# A nanobody interface with CbpM

The target is the chaperone modulatory protein CbpM from Burkholderiales.

Target sequence: MAFSNPPSSVRRHFTVEAELLDRDALDIESLAHTCSVSAEWVVERVESGLLGAESEGGGRAAWRFTSTQVVRARRIARLERDMDANPELAALVSDLVEEVQALRRQLHGS

Starting nanobody, numbered sequentially along the chain: DVQLVESGGGLVQPGGSLRLSCAASESISSILVMAWYRQGPGEQRELVAVIRHLGSARYADSVKGRFTISRDNAKNMVYLLMSNLRPEDTAVYYCNRGSKEPWGQGTQVTVSS

The two are predicted to dock like this:
Amino acid sequence: MAFSNPPSSVRRHFTVEAELLDRDALDIESLAHTCSVSAEWVVERVESGLLGAESEGGGRAAWRFTSTQVVRARRIARLERDMDANPELAALVSDLVEEVQALRRQLHGS
Amino acid sequence: DVQLVESGGGLVQPGGSLRLSCAASESISSILVMAWYRQGPGEQRELVAVIRHLGSARYADSVKGRFTISRDNAKNMVYLLMSNLRPEDTAVYYCNRGSKEPWGQGTQVTVSS
């Protein structure tokens, strides 16, 4: 049975995370371009805890953003730009959207 | 302006534990982000742990699995439980609502080598 029926979610989880870090993870400049914002916009929101980043131990040059973090950053940027939300309000809305999405997944996954 | 006062630091041996406390002068129930930062000797201040209003927590890679942030909105307190401490955790620890002035005095944690 070759390939790969990975056990449960553990093996898939490792594989997806590794692939995201290798291929889909963005650095600060790439995230800023994707969100149509400045690199400083990104730094400010990571340092204030509104966005997460991976690999923070090497300073901001080492920050990488997974696909989930990119989606969140784009939502925050759009709320700020399109609805004139301040950054904390945009982050709160994004937290609520993420919570609703998680709850919907639980309903489908049951 | 919410004033935040850090406490609970001290001298501890490697492998030891400490719980840091952050007392707020006003209600924190409407504050989205509470976070712990640290600044080692000659280093820049760095984000260590974040807890947002819905209780989700995020940690710097260097402390994952060893540190736990929590908030008690009823008591206006934020905590950082630190376990399995290492010499590189030696720093002044600061509580803040998201990298905003003013910063408190901090609390010194020293892990003896």

Structures and outcomes here are computed rather than measured, with effects on binding predicted from modelled interfaces.

## The CDR2 arginines

The first step is p.Arg52Tyr + p.Gly98Phe. Nanobody Arg52, in CDR2, forms a salt bridge with target Asp95 and a hydrogen bond to the backbone of target Gly49, despite lying near target Arg72. Gly98, in CDR3, grazes target Glu47 and Ser48. The variant ranks far lower than the starting design and yields no reliable pose. Losing the salt bridge or crowding position 98 could each be responsible.

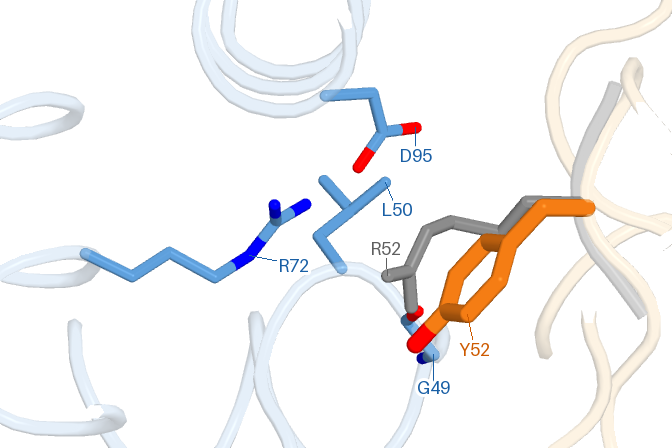
The p.Arg52Tyr substitution laid onto the earlier pose near target Gly49, Arg72 and Asp95, with the old side chain gray, the new one orange and target residues blue. Here and below, any dashes link polar atoms that lie close in one sampled model; the text follows the consensus of the predictions, so the two can differ.

Next, p.Arg52Gly + p.Arg58Tyr replaces both the partner of target Asp95 and a CDR2 arginine that rests against target Gly52. The calculation strongly disfavors the pair. Again the nanobody cannot be placed with confidence, which suggests that Arg52 anchors it, although neither step isolates that residue.

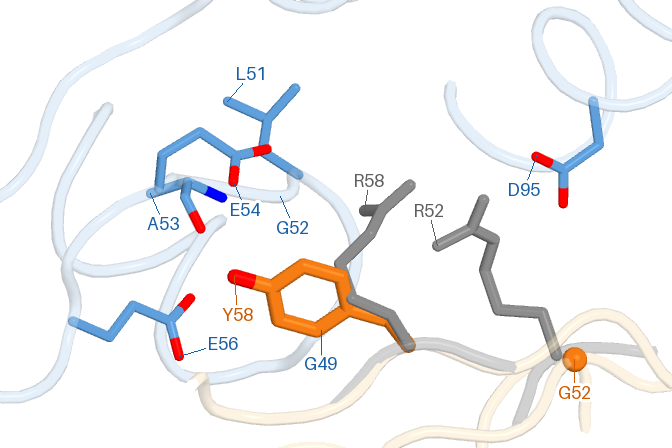
The p.Arg52Gly + p.Arg58Tyr variant laid onto the earlier pose, with target Gly49, Gly52, Glu54 and Asp95.

## CDR1 and its neighbors

In p.Leu32Phe + p.Val33Ala, both substitutions fall in CDR1. Leu32 lies against target Glu88, Ala91 and Leu92 on a helix, and Val33 covers target Gly49 in a loop. This design ranks lower than the start, which remains the current lead. Phe32 misses target Ala91, Ala33 only brushes target Ser48 and Leu50, and framework Lys64 loses its salt bridge to target Glu54. Shape seems to matter here as well as hydrophobicity.

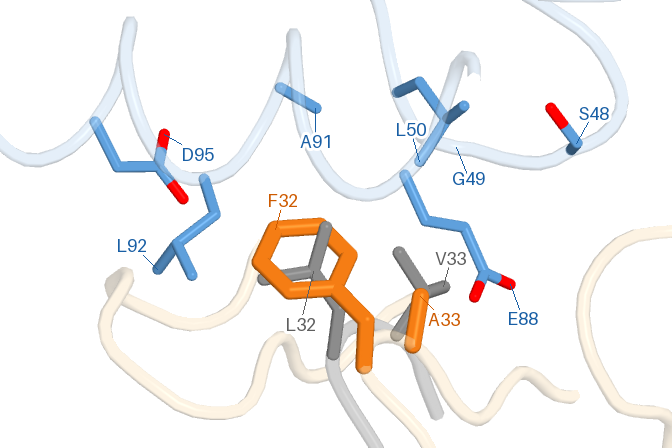
The p.Leu32Phe + p.Val33Ala substitutions beside target Gly49, Glu88, Ala91 and Leu92.

The step p.Leu32Arg + p.Ser99Tyr changes the same helix-facing leucine and a CDR3 serine in faint contact with target Glu47 and Ser48. It is computed to be highly unfavorable. Tyr99 settles against those residues and Arg32 pairs with target Glu88, but the leucine's packing and the Lys64 salt bridge disappear. The new ion pair probably cannot make up for the lost nonpolar contact.

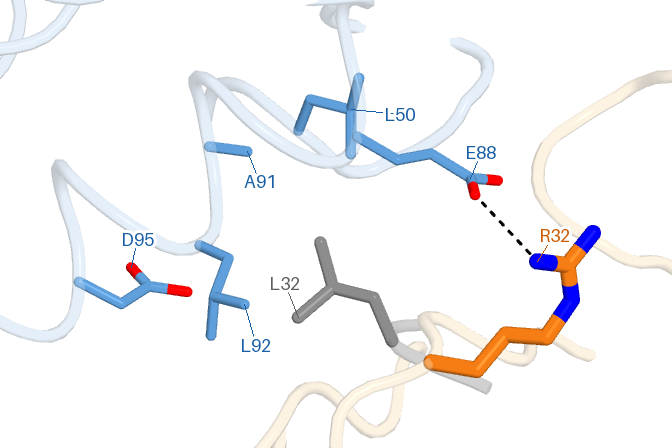
The p.Leu32Arg substitution with target Glu88, Ala91 and Leu92.

On its own, p.Val33Leu lengthens the side chain over target Gly49. The result ranks worse. Leu33 keeps that contact, but nanobody Val50 loses its own with Gly49, and Leu32 parts from target Ala91. The extra bulk appears to hold neighboring side chains off the target.

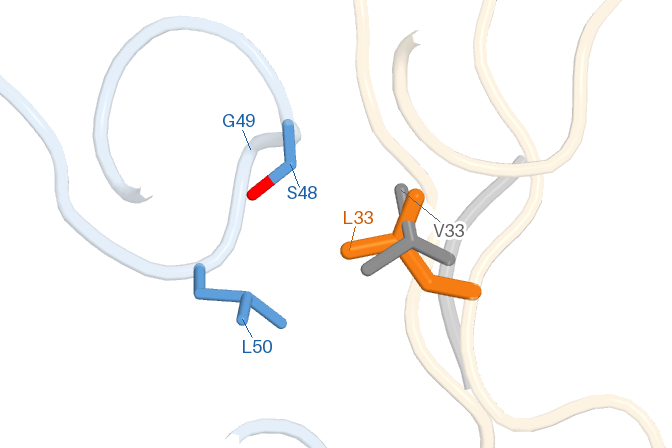
The p.Val33Leu substitution beside target Ser48, Gly49 and Leu50.

With p.Val33Ser + p.Ser99Gln, the valine over target Gly49 becomes polar and the serine skimming target Glu47 and Ser48 gives way to a longer amide. The variant ranks far worse than the current lead. No dependable pose emerges, so contacts cannot explain the result, though the loss of nonpolar surface at position 33 may contribute.

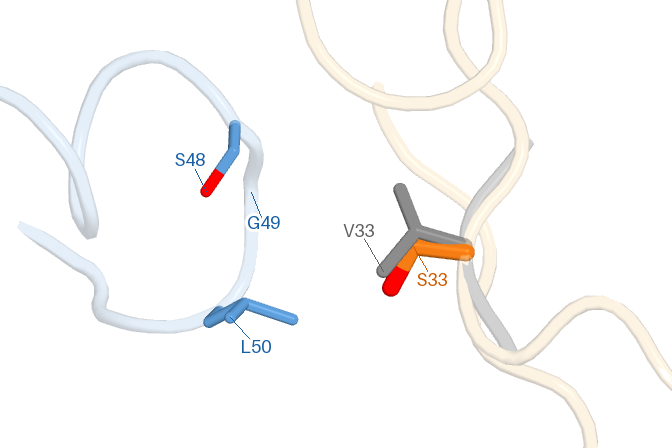
The p.Val33Ser substitution beside target Ser48, Gly49 and Leu50.

## The edges of CDR2 and CDR3

The pair p.Arg58Asn + p.Ser99Lys replaces the arginine against target Gly52 and, again, the serine near target Glu47 and Ser48. It is favored by the calculation and becomes the current lead. Asn58 has no lasting target contact, while Lys99 lies along target Glu47 and forms a salt bridge with it, despite the nearby positive charge of target Arg60. That bridge is a plausible source of the gain, but the two substitutions are not tested apart.

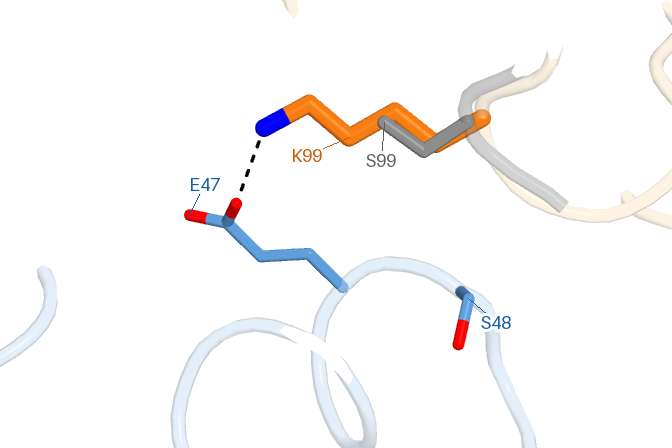
The p.Ser99Lys substitution with target Glu47 and Ser48.

On this background, p.Ser56Pro alters a CDR2 residue that has no persistent contact with the target. The design ranks higher, and the substitution is carried forward. Pro56 also stays clear of the target, so contacts offer no explanation. Proline may restrict the loop to a useful conformation.

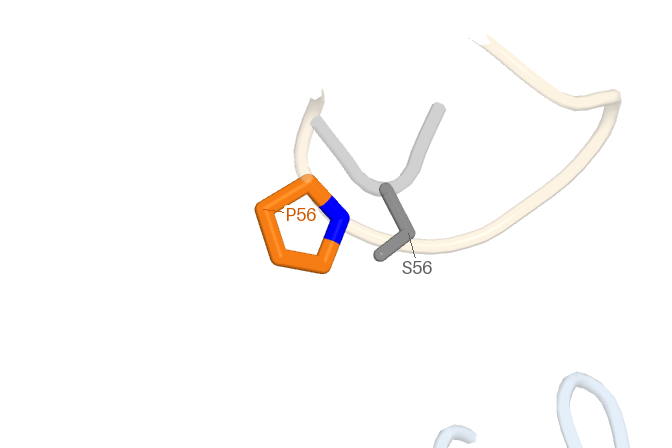
The p.Ser56Pro substitution, with no target residue close enough to draw.

## Facing the target's helices

The step p.Leu32Met + p.Leu54Tyr exchanges two leucines: Leu32, against target Glu88, Ala91 and Leu92, and CDR2 Leu54, against target Asp95 and Leu96. It ranks far below the current lead. Met32 retains only target Leu92, while Tyr54 meets target Leu92 and Leu96 but leaves Asp95. Compact, branched side chains may follow this helix more closely.

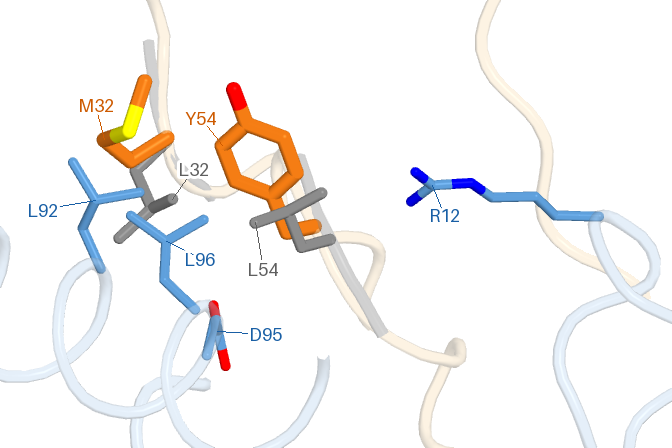
The p.Leu32Met + p.Leu54Tyr substitutions, with the old binder laid onto the new pose near target Leu92, Asp95 and Leu96.

In CDR3, p.Gly98Asn adds a side chain where glycine just reaches target Ser48. The change is computed to be strongly unfavorable. Asn98 presses against that serine, but framework Tyr37 loses its hydrogen bond to the backbone of target Glu47, and Arg52 loses its packing with target Asp95. Filling this space probably shifts the whole nanobody.

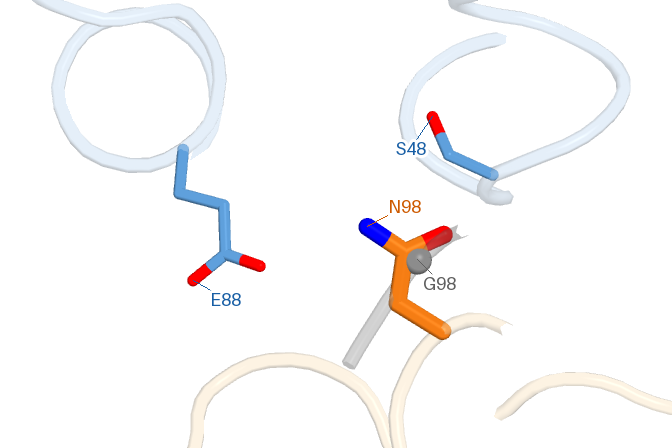
The p.Gly98Asn substitution with target Ser48 and Glu88.

Next, p.Val33Ala + p.Lys99Arg trims the valine on target Gly49 and swaps the lysine paired with target Glu47 for another cation. This combination ranks much lower. Arg99 preserves the salt bridge and packing, whereas Ala33 gives up target Gly49 for glancing contact with Ser48 and Leu50. Alanine is the likelier cause, though arginine may share the cost.

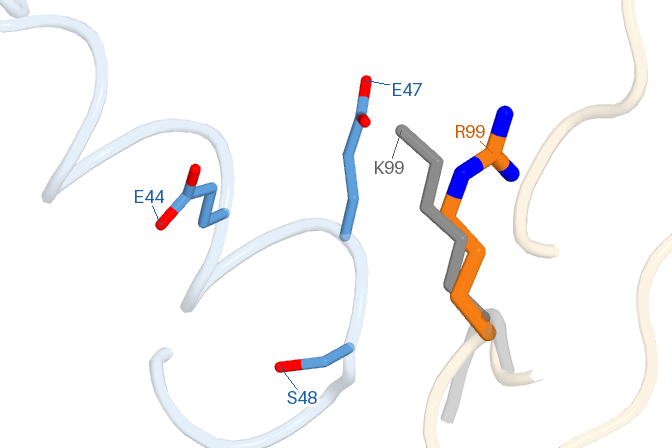
The p.Lys99Arg substitution near target Glu44, Glu47 and Ser48.

## Across the three binding loops

In p.His53Leu + p.Ala57Thr, neither original CDR2 residue steadily touches the target. The variant ranks better and takes over as the current lead. The new side chains make no steady contact either, but neighboring Leu54 now also reaches target Leu92. An adjustment of the loop, caused by either substitution or both, could account for the gain.

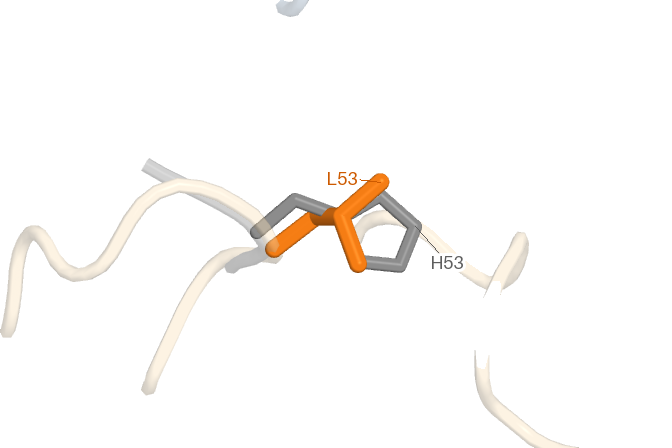
The p.His53Leu substitution, with no target residue within drawing distance.

The single substitution p.Gly98Tyr puts an aromatic ring where glycine grazes target Ser48. The calculation disfavors it by a wide margin. Tyr98 contacts target Ser48, Leu50, Pro87 and Glu88, yet Leu54 loses target Leu92 and the Lys64 bridge to target Glu54 breaks. As with asparagine, local contact seems to come at the expense of the overall fit.

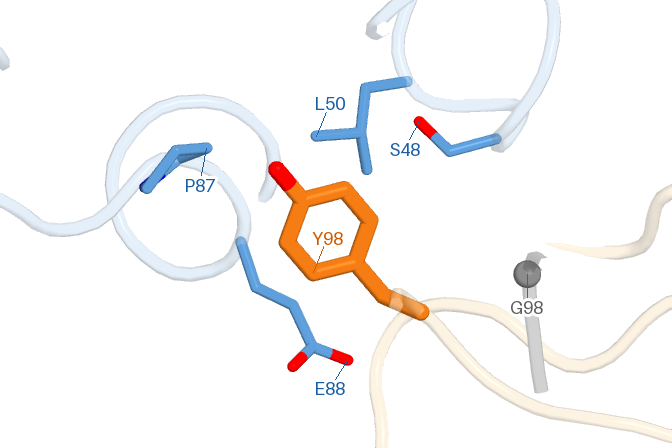
The p.Gly98Tyr substitution among target Ser48, Leu50, Pro87 and Glu88.

With p.Arg52Glu + p.Gly98Asn, the charge paired with target Asp95 is reversed and the glycine beside target Ser48 is replaced again. The design ranks far worse, and its pose is uncertain. Glutamate would be expected to repel that aspartate, but Asn98 is already very costly alone, so the effect of the reversal cannot be separated.

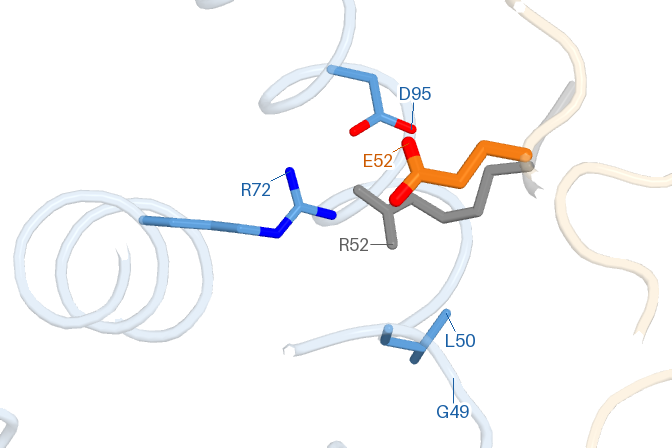
The p.Arg52Glu substitution laid onto the earlier pose near target Gly49, Arg72 and Asp95.

In CDR1, p.Ser30Gly removes a side chain with no sustained target contact. The ranking is essentially unchanged, and the current lead keeps its serine. Gly30 is equally uninvolved, consistent with a position that contributes little to recognition.

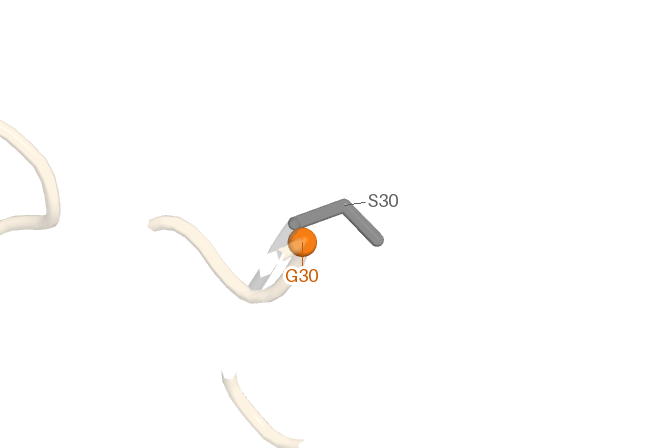
The p.Ser30Gly substitution, with no target residue near enough to show.

The step p.Leu32Tyr + p.Lys100Glu replaces the leucine on target Glu88, Ala91 and Leu92, along with the CDR3 lysine that forms a salt bridge to the same Glu88. It ranks lower than the current lead. Tyr32 keeps the leucine's partners, adds target Leu50 and Asp95, and hydrogen-bonds to that aspartate and the backbone of target Ala91. However, Glu100 now faces a like charge, Arg52 loses its hydrogen bond to target Gly49, and both Arg52 and Leu54 lose packing with target Asp95. Repulsion, displacement of CDR2 or both probably outweigh the additions.

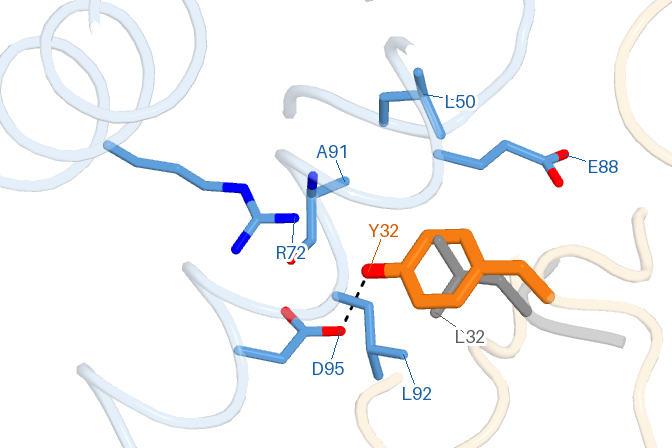
The p.Leu32Tyr substitution with target Leu50, Glu88, Ala91, Leu92 and Asp95.

## The interface as a whole

The best design carries p.His53Leu + p.Ser56Pro + p.Ala57Thr + p.Arg58Asn + p.Ser99Lys. It ranks far higher than the start, and its interface is predicted with confidence.

Final nanobody: DVQLVESGGGLVQPGGSLRLSCAASESISSILVMAWYRQGPGEQRELVAVIRLLGPTNYADSVKGRFTISRDNAKNMVYLLMSNLRPEDTAVYYCNRGKKEPWGQGTQVTVSS

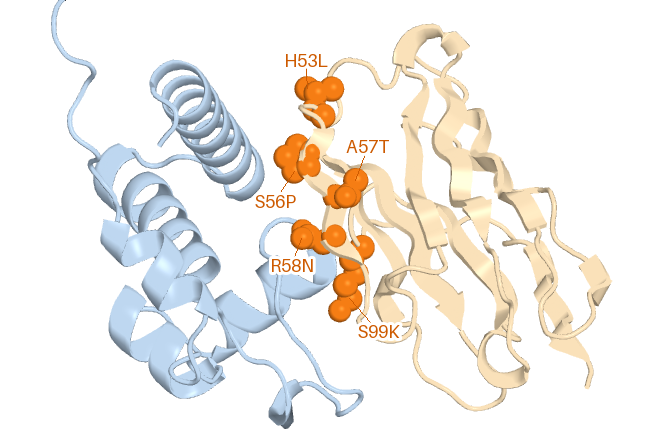
The final complex, with the target pale blue, the nanobody pale orange and side chains that differ from the start as orange spheres.

The predictions favor a binder that combines modest aliphatic side chains with positive charges facing the target's acidic residues. Nanobody Leu32 and Leu54 cover the target helix from Glu88 to Leu96. Arg52 links target Asp95 with the Gly49 backbone, while Lys64, Lys99 and Lys100 pair with target Glu54, Glu47 and Glu88, respectively. Framework Tyr37 and Asp61 add hydrogen bonds to the target backbone.

Valine is preferred at nanobody position 33 and glycine at 98, and CDR2 residues without direct contact, notably Pro56, can improve the ranking. The calculation disfavors extra bulk at 33 or 98, as well as every variant that replaces Leu32, Arg52, Leu54 or Lys100, although those four are changed only in combinations. Added contacts are best avoided when the models show them displacing established ones.